Designing a minibinder against an AraC/XylS-type protein

An arginine, set between a methionine and a threonine in a loop, stands out in this site, among other basic side chains and the edge of a sheet. The target is an HTH araC/xylS-type domain-containing protein from Alphaproteobacteria, possibly just one domain of it. Every structure and every verdict on binding here comes from computation, not experiment.

Target sequence: MVAYNFQAQFAPDVESGRKRQTIRRDGKRRHARPGEAVQLYTGMRTKGCRQLGTGICTTSTYCAIREDGITLGNHPKVNIAEFARADGFRDFDHMKQWFRETHGLPFTGRLIAWEPQSS

Starting binder, 73 residues: QSIYEMDRELRKFIYKNLPPNMQRMLYRYIDRLVERGDSEGLRDAYDYFLNDEDDDDDFYFDFDFDSDSDSDQ

In silico complex, binder last:
């Protein structure tokens, strides 16, 4: 089971179930694997910390974000506009700017997606 | 800074600053790290909560403590 924290700007979409994925760098800890439970939080370092929901991981795969597009696993063809909106952005330009400012481009990491679970 | 001091300071921060249900979850997580001798995991948690150098997107917890170390009840 893996817990993920989200910035306040993404929390409403995660809580509503509109955002069912996150893109993270590979860290020292493993990411969720398909079939594994995920827990979703916001404000984790503060008294406002709360759980947004839970899910079961459906996808855990390579993700690269470049100035000219997105790569997922070994699939070069991605509907970029839909992907950006699914990740909680207005469009790819918005997503690209956020990743550029936060991590730098090109970005490489992992896409983790889940099916939301009711309690 | 020793592992013992990081453990103590991390728990103190958690007690002072997070809601009770989160405190219980994180204490269980930290107890498991200490029990397994996972000093890197403890340092990562310490750095995340107390050193706050990066955004929240780089940190996540692995709570896989029922990985059948005891039994499959």
């Amino acid at each position: 089971m893996v817990a993920y924290n989200f910035q306040a700007q993404f929390a409403p979409d995660v809580e509503s179930g509109r955002k069912r994925q996150t893109i993270r760098r590979d860290g020292k800890r493993r990411h969720a694997r398909p079939g594994e439970a995920v827990q979703l939080y916001t404000g984790m370092r503060t008294k406002g910390c709360r759980q947004l929901g839970t899910g079961i991981c459906t996808t855990s795969t390579y993700c690269a974000i470049r100035e000219d597009g997105i790569t997922l696993g070994n699939h070069p063809k991605v509907n970029i506009a839909e992907f950006a909106r699914a990740d909680g952005f207005r469009d790819f330009d918005h997503m690209k700017q956020w990743f550029r400012e936060t991590h730098g481009l090109p970005f490489t990491g992992r896409l983790i997606a889940w099916e939301p679970q009711s309690s | 800074q020793s592992i013992y001091e990081m453990d103590r300071e991390l728990r103190k921060f958690i007690y002072k600053n997070l809601p009770p249900n989160m405190q219980r979850m994180l204490y269980r997580y930290i107890d498991r790290l200490v029990e397994r001798g996972d000093s890197e995991g403890l340092r990562d948690a310490y750095d995340y909560f107390l050193n706050d150098e990066d955004d929240d997107d780089d940190f996540y917890f692995d709570f896989d403590f029922d990985s059948d170390s005891d039994s499959d009840q």

All substitutions are in the binder, and each variant is built on, and compared with, the best design so far.

Q: Binder Phe13, in the first helix, grazes target Arg45. Binder Tyr48, in the third, packs against target Met44 and Arg45, with a backbone hydrogen bond to the latter. What does Phe13Tyr/Tyr48Phe do?

A: The pair is expected to help, and both are carried forward. Tyr13 hydrogen-bonds to the target's Arg45 backbone, while Phe48 keeps the old contacts and adds target Arg29. A hydroxyl may be useful at one position and dispensable at the other, but neither change is tested alone.

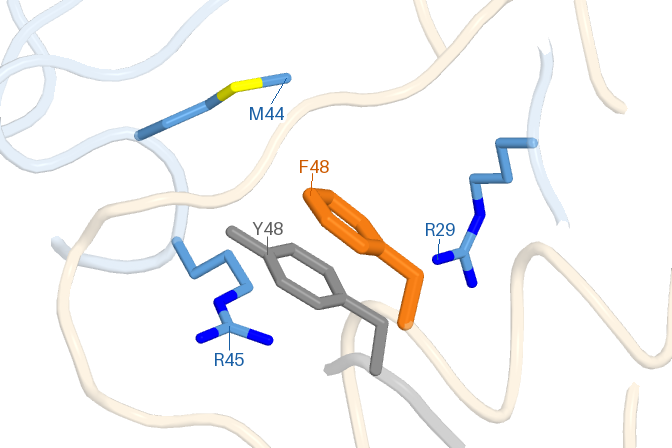
Tyr48Phe beside target Arg29, Met44 and Arg45, with the old side chain gray, the new one orange and the target blue. In every panel, a dashed line is a polar contact in that particular model; the text follows the consensus of the predictions, so the two can differ.

Q: Binder Asn17 makes a backbone hydrogen bond with target Lys47. Tyr60, on the binder's strand, packs against target Tyr4, Arg29 and His31 and hydrogen-bonds to His31 and the Gly27 and Arg29 backbones. How does Asn17Tyr/Tyr60Asn fare?

A: It is less likely to bind, by the model. Tyr17 only rests against target Lys47. Asn60 touches target Val2 and Tyr4 and bonds to the Arg30 backbone, but gives up tyrosine's hydrogen bonds. Either loss could be responsible.

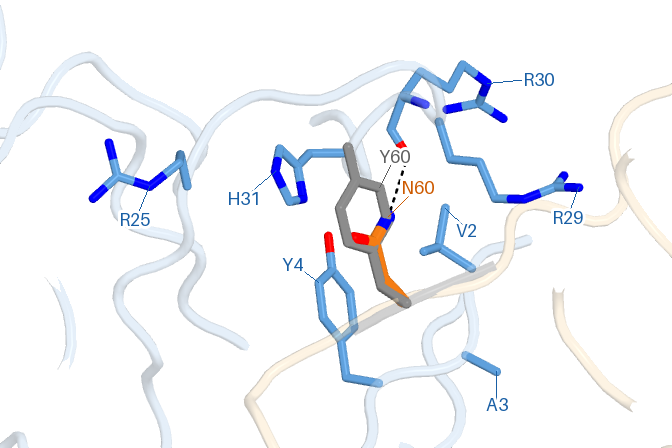
Tyr60Asn near target Tyr4, Arg29, Arg30 and His31.

Q: Binder Phe65, in the tail, has no steady contact, while Tyr60 sits among target Tyr4, Arg29 and His31. What about Tyr60Asp/Phe65Tyr?

A: The predicted effect is negative. Asp60 still touches target Tyr4 and His31 but forms no hydrogen bonds, and Tyr65 only brushes target Met1. Aspartate is probably too short to stand in for tyrosine.

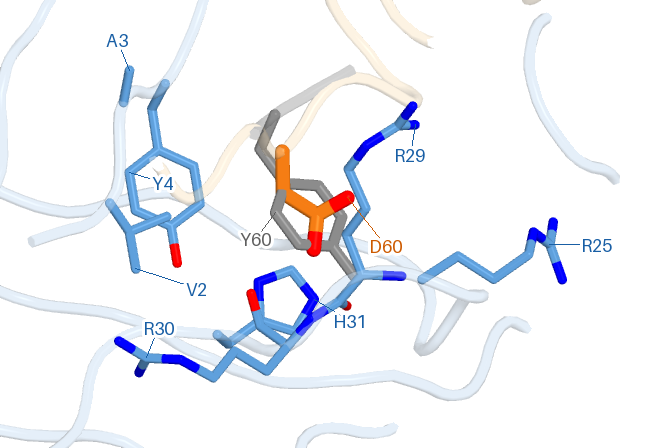
Tyr60Asp near target Tyr4, Arg29 and His31.

Q: Binder Asn17 bonds to target Lys47 backbone to backbone, and Leu50, in the binder's third helix, has no lasting contact. Does Asn17Glu/Leu50Ile matter?

A: Predicted binding is about the same, and neither is kept. Glu17 lies against target Lys47 without a salt bridge, and Ile50 stays out of the interface. Opposite charges placed side by side do not necessarily pair.

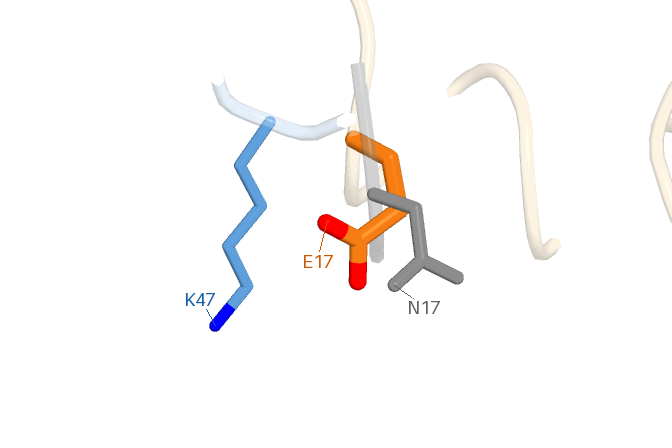
Asn17Glu beside target Lys47.

Q: Binder Phe49, in the third helix, and Asp52, in the following loop, both pack against target Arg45, and Asp52 forms a salt bridge with it. What comes of Phe49Glu/Asp52Gln?

A: This is predicted to diminish binding sharply. The model cannot place the variant reliably, so its contacts are unknown. Arginine offers both a charge and a flat surface for packing, and removing a partner for each may be too much.

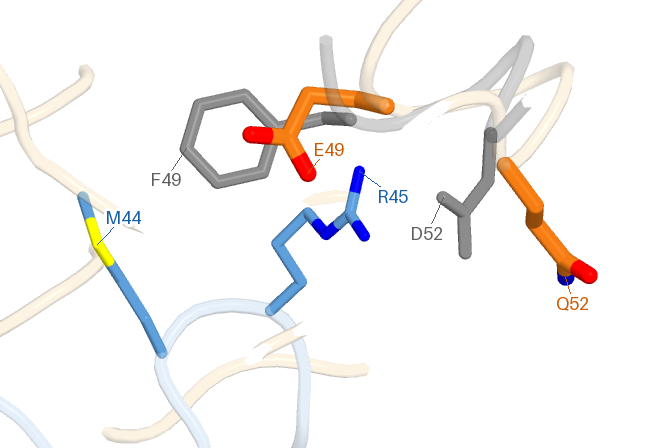
Phe49Glu/Asp52Gln laid onto the earlier design's pose, beside target Met44 and Arg45.

Q: Asn21, in the binder's second helix, holds no steady contact with the target. What follows from Asn21Phe?

A: It is predicted to boost binding and is carried forward. The new ring packs on target Tyr41 and Cys49, probably covering nonpolar surface that asparagine leaves unused. As a lone substitution, it earns the credit.

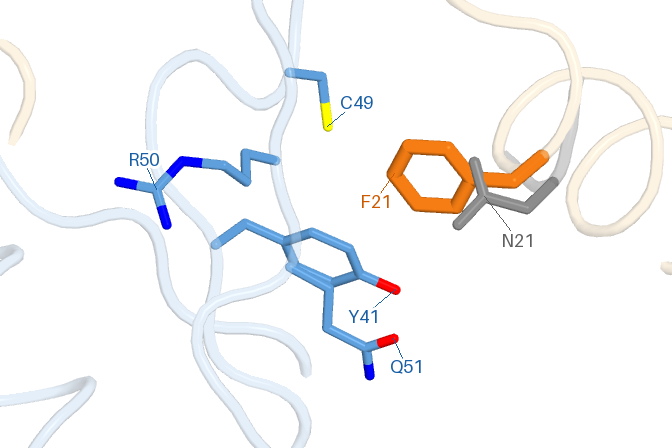
Asn21Phe beside target Tyr41, Cys49, Arg50 and Gln51.

Q: Binder Tyr60 still packs against target Tyr4, Arg29 and His31, hydrogen-bonding to the last two. What happens with Tyr60Ile?

A: It is expected to hurt. Ile60 touches target Val2, Arg29 and Arg30 but loses both hydrogen bonds, and neighboring binder residues lose backbone bonds to target Asn5. Hydrophobicity alone seems insufficient here.

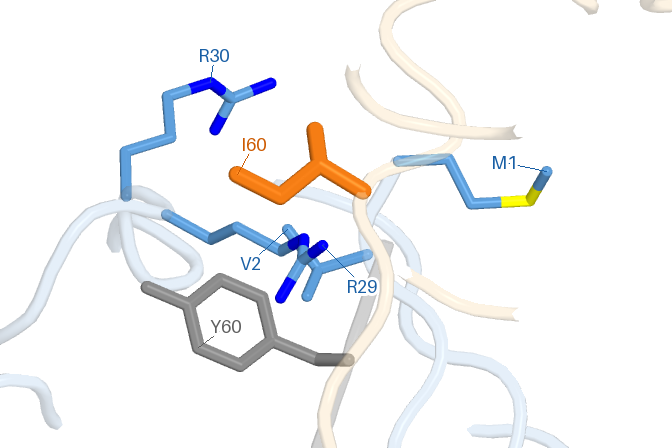
Tyr60Ile near target Val2, Arg29 and Arg30.

Q: Binder Asp52 now only skims target Arg45, and Tyr60 keeps its place by target Arg29 and His31. How does Asp52Trp/Tyr60Glu compare?

A: By the model, this variant is less likely to bind. Trp52 packs on target Arg45, and Glu60 gains a salt bridge with target Arg24 while losing tyrosine's hydrogen bonds. The new contacts apparently do not repay the losses, though the two substitutions cannot be separated.

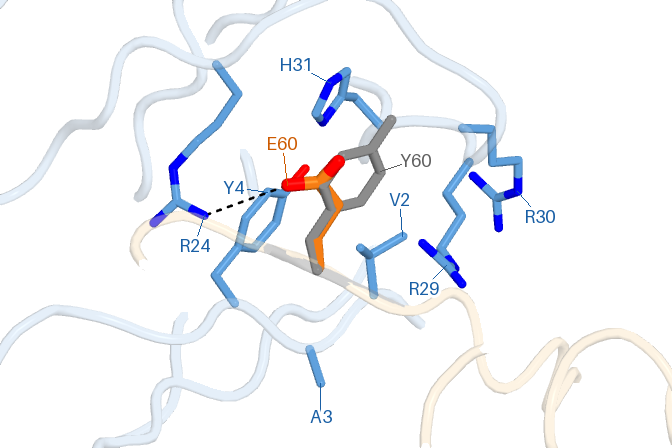
Tyr60Glu near target Tyr4, Arg24 and His31.

Q: Asp56, in the binder's acidic loop, rests on target Thr102, while Asp64, in its tail, has no steady partner. What is the effect of Asp56Gly/Asp64Glu?

A: The predicted effect is strongly negative. Gly56 scarcely reaches target Asn5 and Arg45, Glu64 finds no partner, and binder Asp54 loses its salt bridge to target Arg45. Glycine may loosen the loop, but the contacts do not fully explain so large a drop.

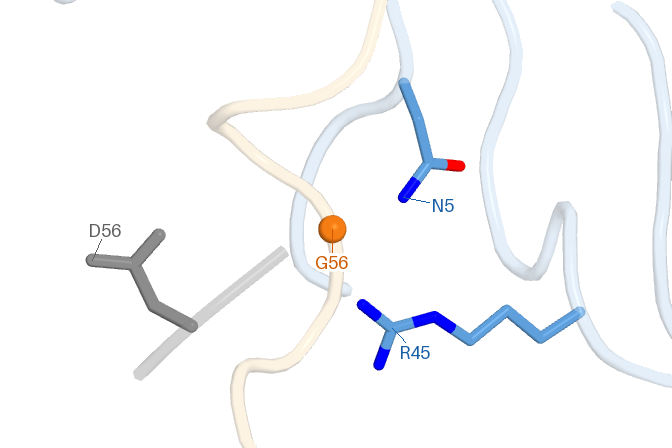
Asp56Gly near target Asn5 and Arg45.

Q: Starting again from binder Tyr60, with its ring against target Tyr4, Arg29 and His31, what does Tyr60Lys do?

A: It is predicted to diminish binding. The binder shifts, and Lys60 ends up against the like charge of target Arg30. Repulsion probably adds to the cost of losing the ring and hydroxyl.

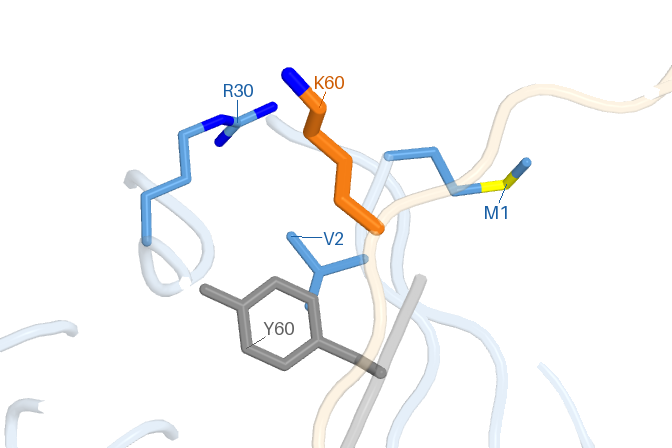
Tyr60Lys near target Met1, Val2 and Arg30.

Q: Binder Phe63, just past the strand, packs on target Met1, Ala3 and Met44 and shares a backbone bond with Met1. Binder Asn17 has its own with target Lys47. What about Asn17Glu/Phe63Leu?

A: The predicted effect is neutral, and the pair is dropped. Both backbone bonds survive, although Leu63 packs only on target Met1. The main chain may matter more than the side chain at these positions.

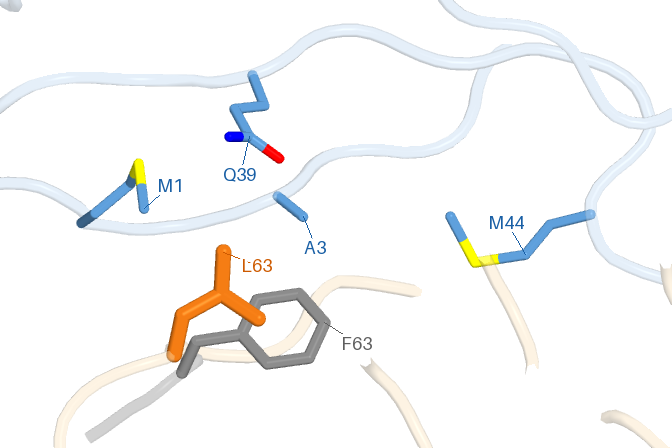
Phe63Leu near target Met1, Ala3 and Met44.

Q: Glu53, in the binder's loop, has no stable contact. Phe61, on its strand, pairs with the backbone of target Ala3 and packs on target Arg29. How does Glu53Arg/Phe61Thr turn out?

A: The pair is expected to hurt. Thr61 keeps the backbone pairing but loses the packing, and binder Phe63 lets go of target Met1. Arg53 finds no partner. Either the missing ring or added positive charge near a basic surface could be the cause.

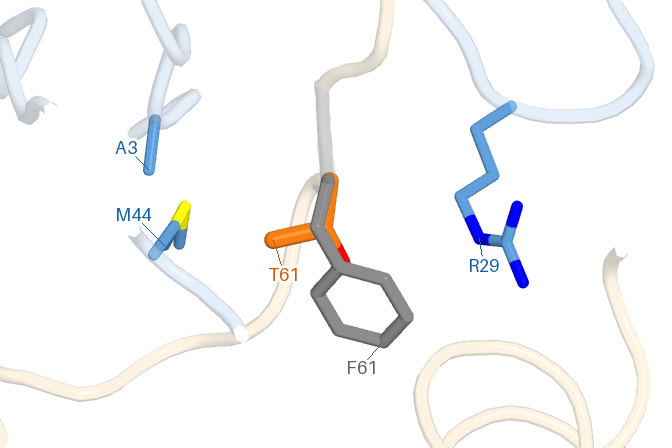
Phe61Thr near target Ala3, Arg29 and Met44.

Q: Leu18, between the binder's first two helices, lies against target Arg45 and Thr46. What does Leu18Ile change?

A: It is expected neither to help nor to hurt, so leucine stays. Ile18 touches the same two residues, suggesting that either branched shape fits.

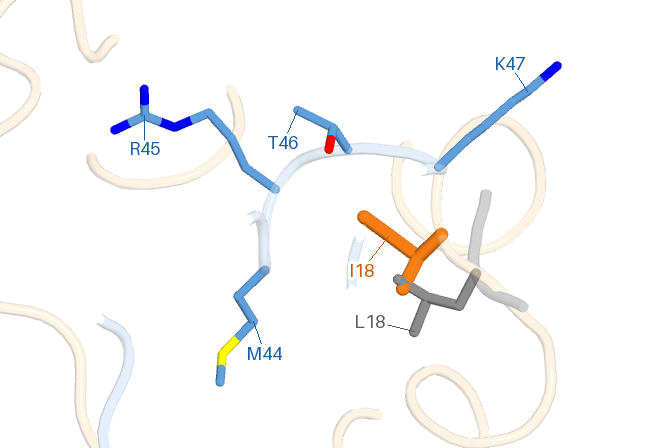
Leu18Ile beside target Arg45 and Thr46.

Q: Binder Asp56 rests on target Thr102. Binder Phe59, just before the strand, packs on target Asn5, Met44 and Arg45, with backbone bonds to Asn5 and Arg24. What results from Asp56Glu/Phe59Met?

A: The predicted effect is positive, and both are carried forward. Glu56 packs on target Gln7 and makes a backbone bond to Asn5. Met59 keeps the old contacts except target Met44, and binder Asp57 gains packing on target Trp98. More flexible side chains may let the loop settle, though the credit cannot be divided.

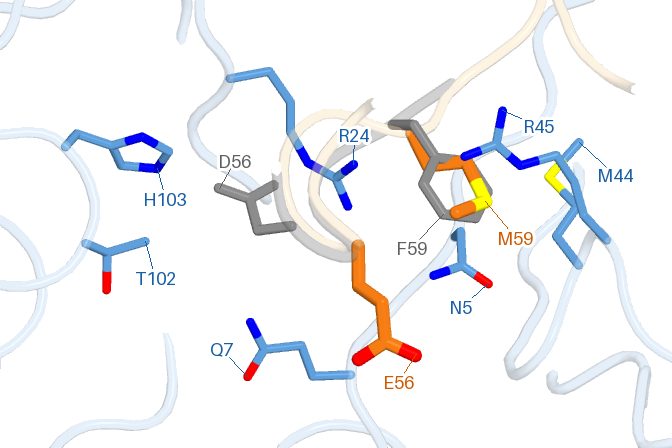
Asp56Glu/Phe59Met near target Asn5, Gln7, Arg24, Arg45 and Thr102.

Q: Met22, in the binder's second helix, packs on target Tyr41 and Cys49. How does Met22Leu fare?

A: It is far less likely to bind, by the model. Leu22 keeps target Cys49 but loses Tyr41, and binder Phe21 loses its contact with target Arg50. Methionine's longer, unbranched chain probably fits where leucine cannot, so even a conservative swap can be costly.

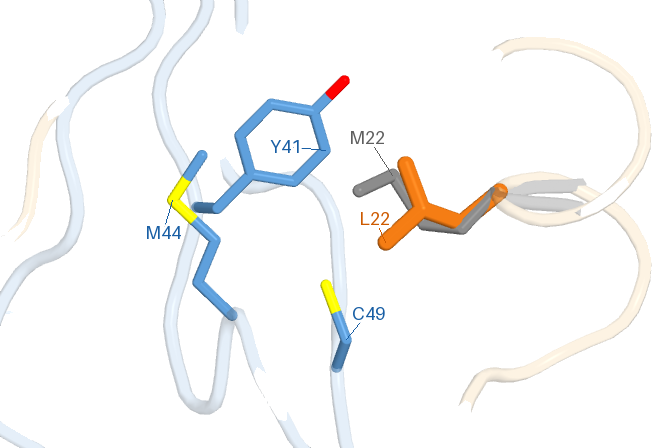
Met22Leu near target Tyr41, Met44 and Cys49.

Q: Lys16, in the binder's first helix, only brushes target Lys47. Does Lys16Phe make a difference?

A: Predicted binding is essentially unchanged, and lysine stays. Phe16 is just as peripheral, so its ring presumably has little to cover.

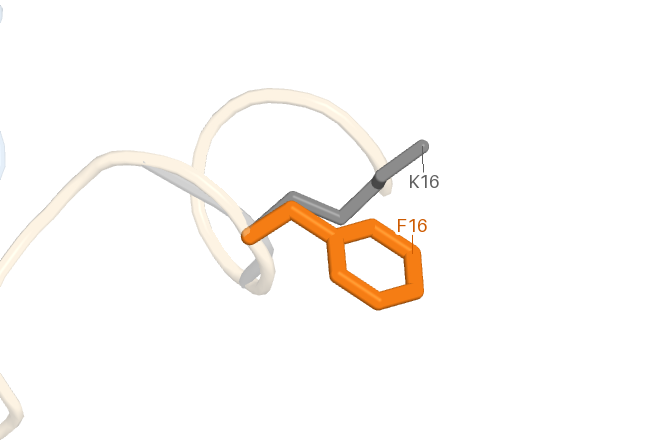
Lys16Phe, with no target residue close enough to draw.

Q: Asp55, in the binder's loop, grazes target Arg25, and binder Tyr60 hydrogen-bonds to target Arg29 and His31. What does Asp55Pro/Tyr60Ile do?

A: It is predicted to diminish binding. Pro55 makes no steady contact, and Ile60 packs on target Tyr4 and Arg24 without those hydrogen bonds. Isoleucine is the likelier cause, since it is also unfavorable alone.

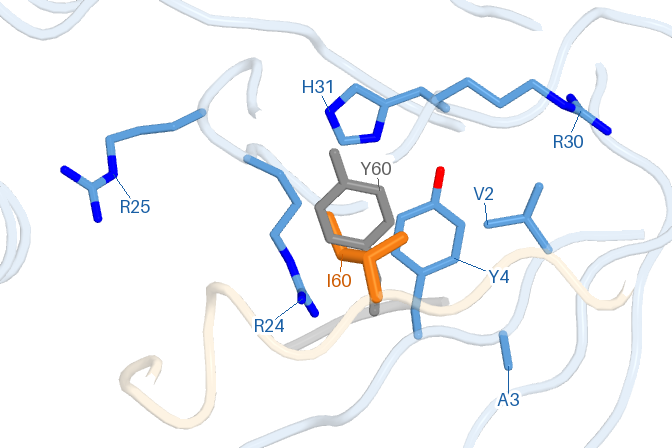
Tyr60Ile near target Tyr4, Arg24 and His31.

Q: Binder Glu53 has no lasting partner, and binder Asp55 lightly touches target Arg25. What about Glu53Asn/Asp55Pro?

A: The predicted effect is neutral, and neither is kept. Neither new residue engages the target, so these two charges appear dispensable. This also points to Ile60 as the problem in the preceding variant.

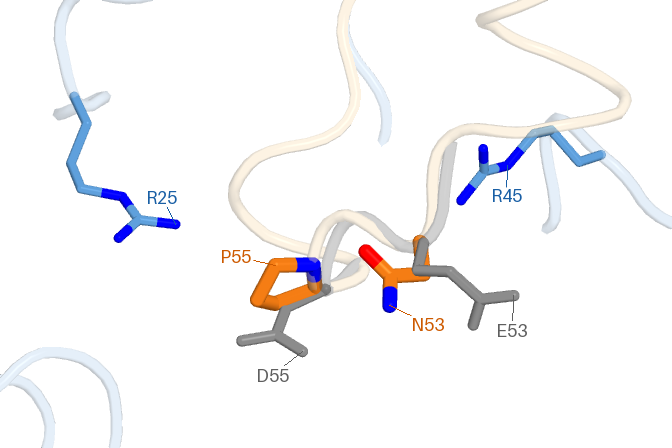
Glu53Asn/Asp55Pro near target Arg25 and Arg45.

The best design overall carries Phe13Tyr/Asn21Phe/Tyr48Phe/Asp56Glu/Phe59Met. By the model, it is far more likely to bind than the starting design, and its interface is predicted with confidence.

Final sequence: QSIYEMDRELRKYIYKNLPPFMQRMLYRYIDRLVERGDSEGLRDAYDFFLNDEDDEDDMYFDFDFDSDSDSDQ

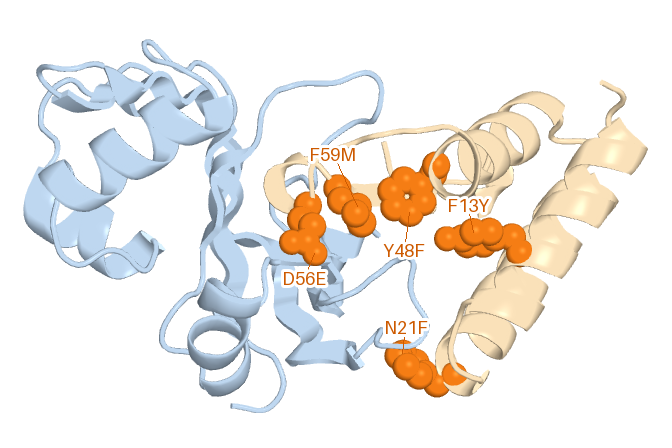
The final complex, with the target pale blue, the binder pale orange and the substituted side chains as orange spheres.

The predictions favor a binder that covers the target's Tyr41 and Cys49 with an aromatic ring at position 21 and methionine at 22. Around target Arg45, they favor binder Tyr13, Phe48 and Phe49, a branched hydrophobic residue at 18, and an acidic loop retaining Asp52, with glutamate at 56. Binder residues 59, 61 and 63 pair with the backbones of target Asn5, Ala3 and Met1, with methionine at 59 and phenylalanine at 61 in the best design. Position 60 prefers tyrosine, which both packs and hydrogen-bonds at target Arg29 and His31, over every replacement tried, although no other aromatic is tested.

The predictions argue against leucine at binder position 22, lysine at 60, stripping both Phe49 and Asp52, and the pairs Asp56Gly/Asp64Glu and Glu53Arg/Phe61Thr. Binder positions 16, 17, 50 and 55 appear more forgiving.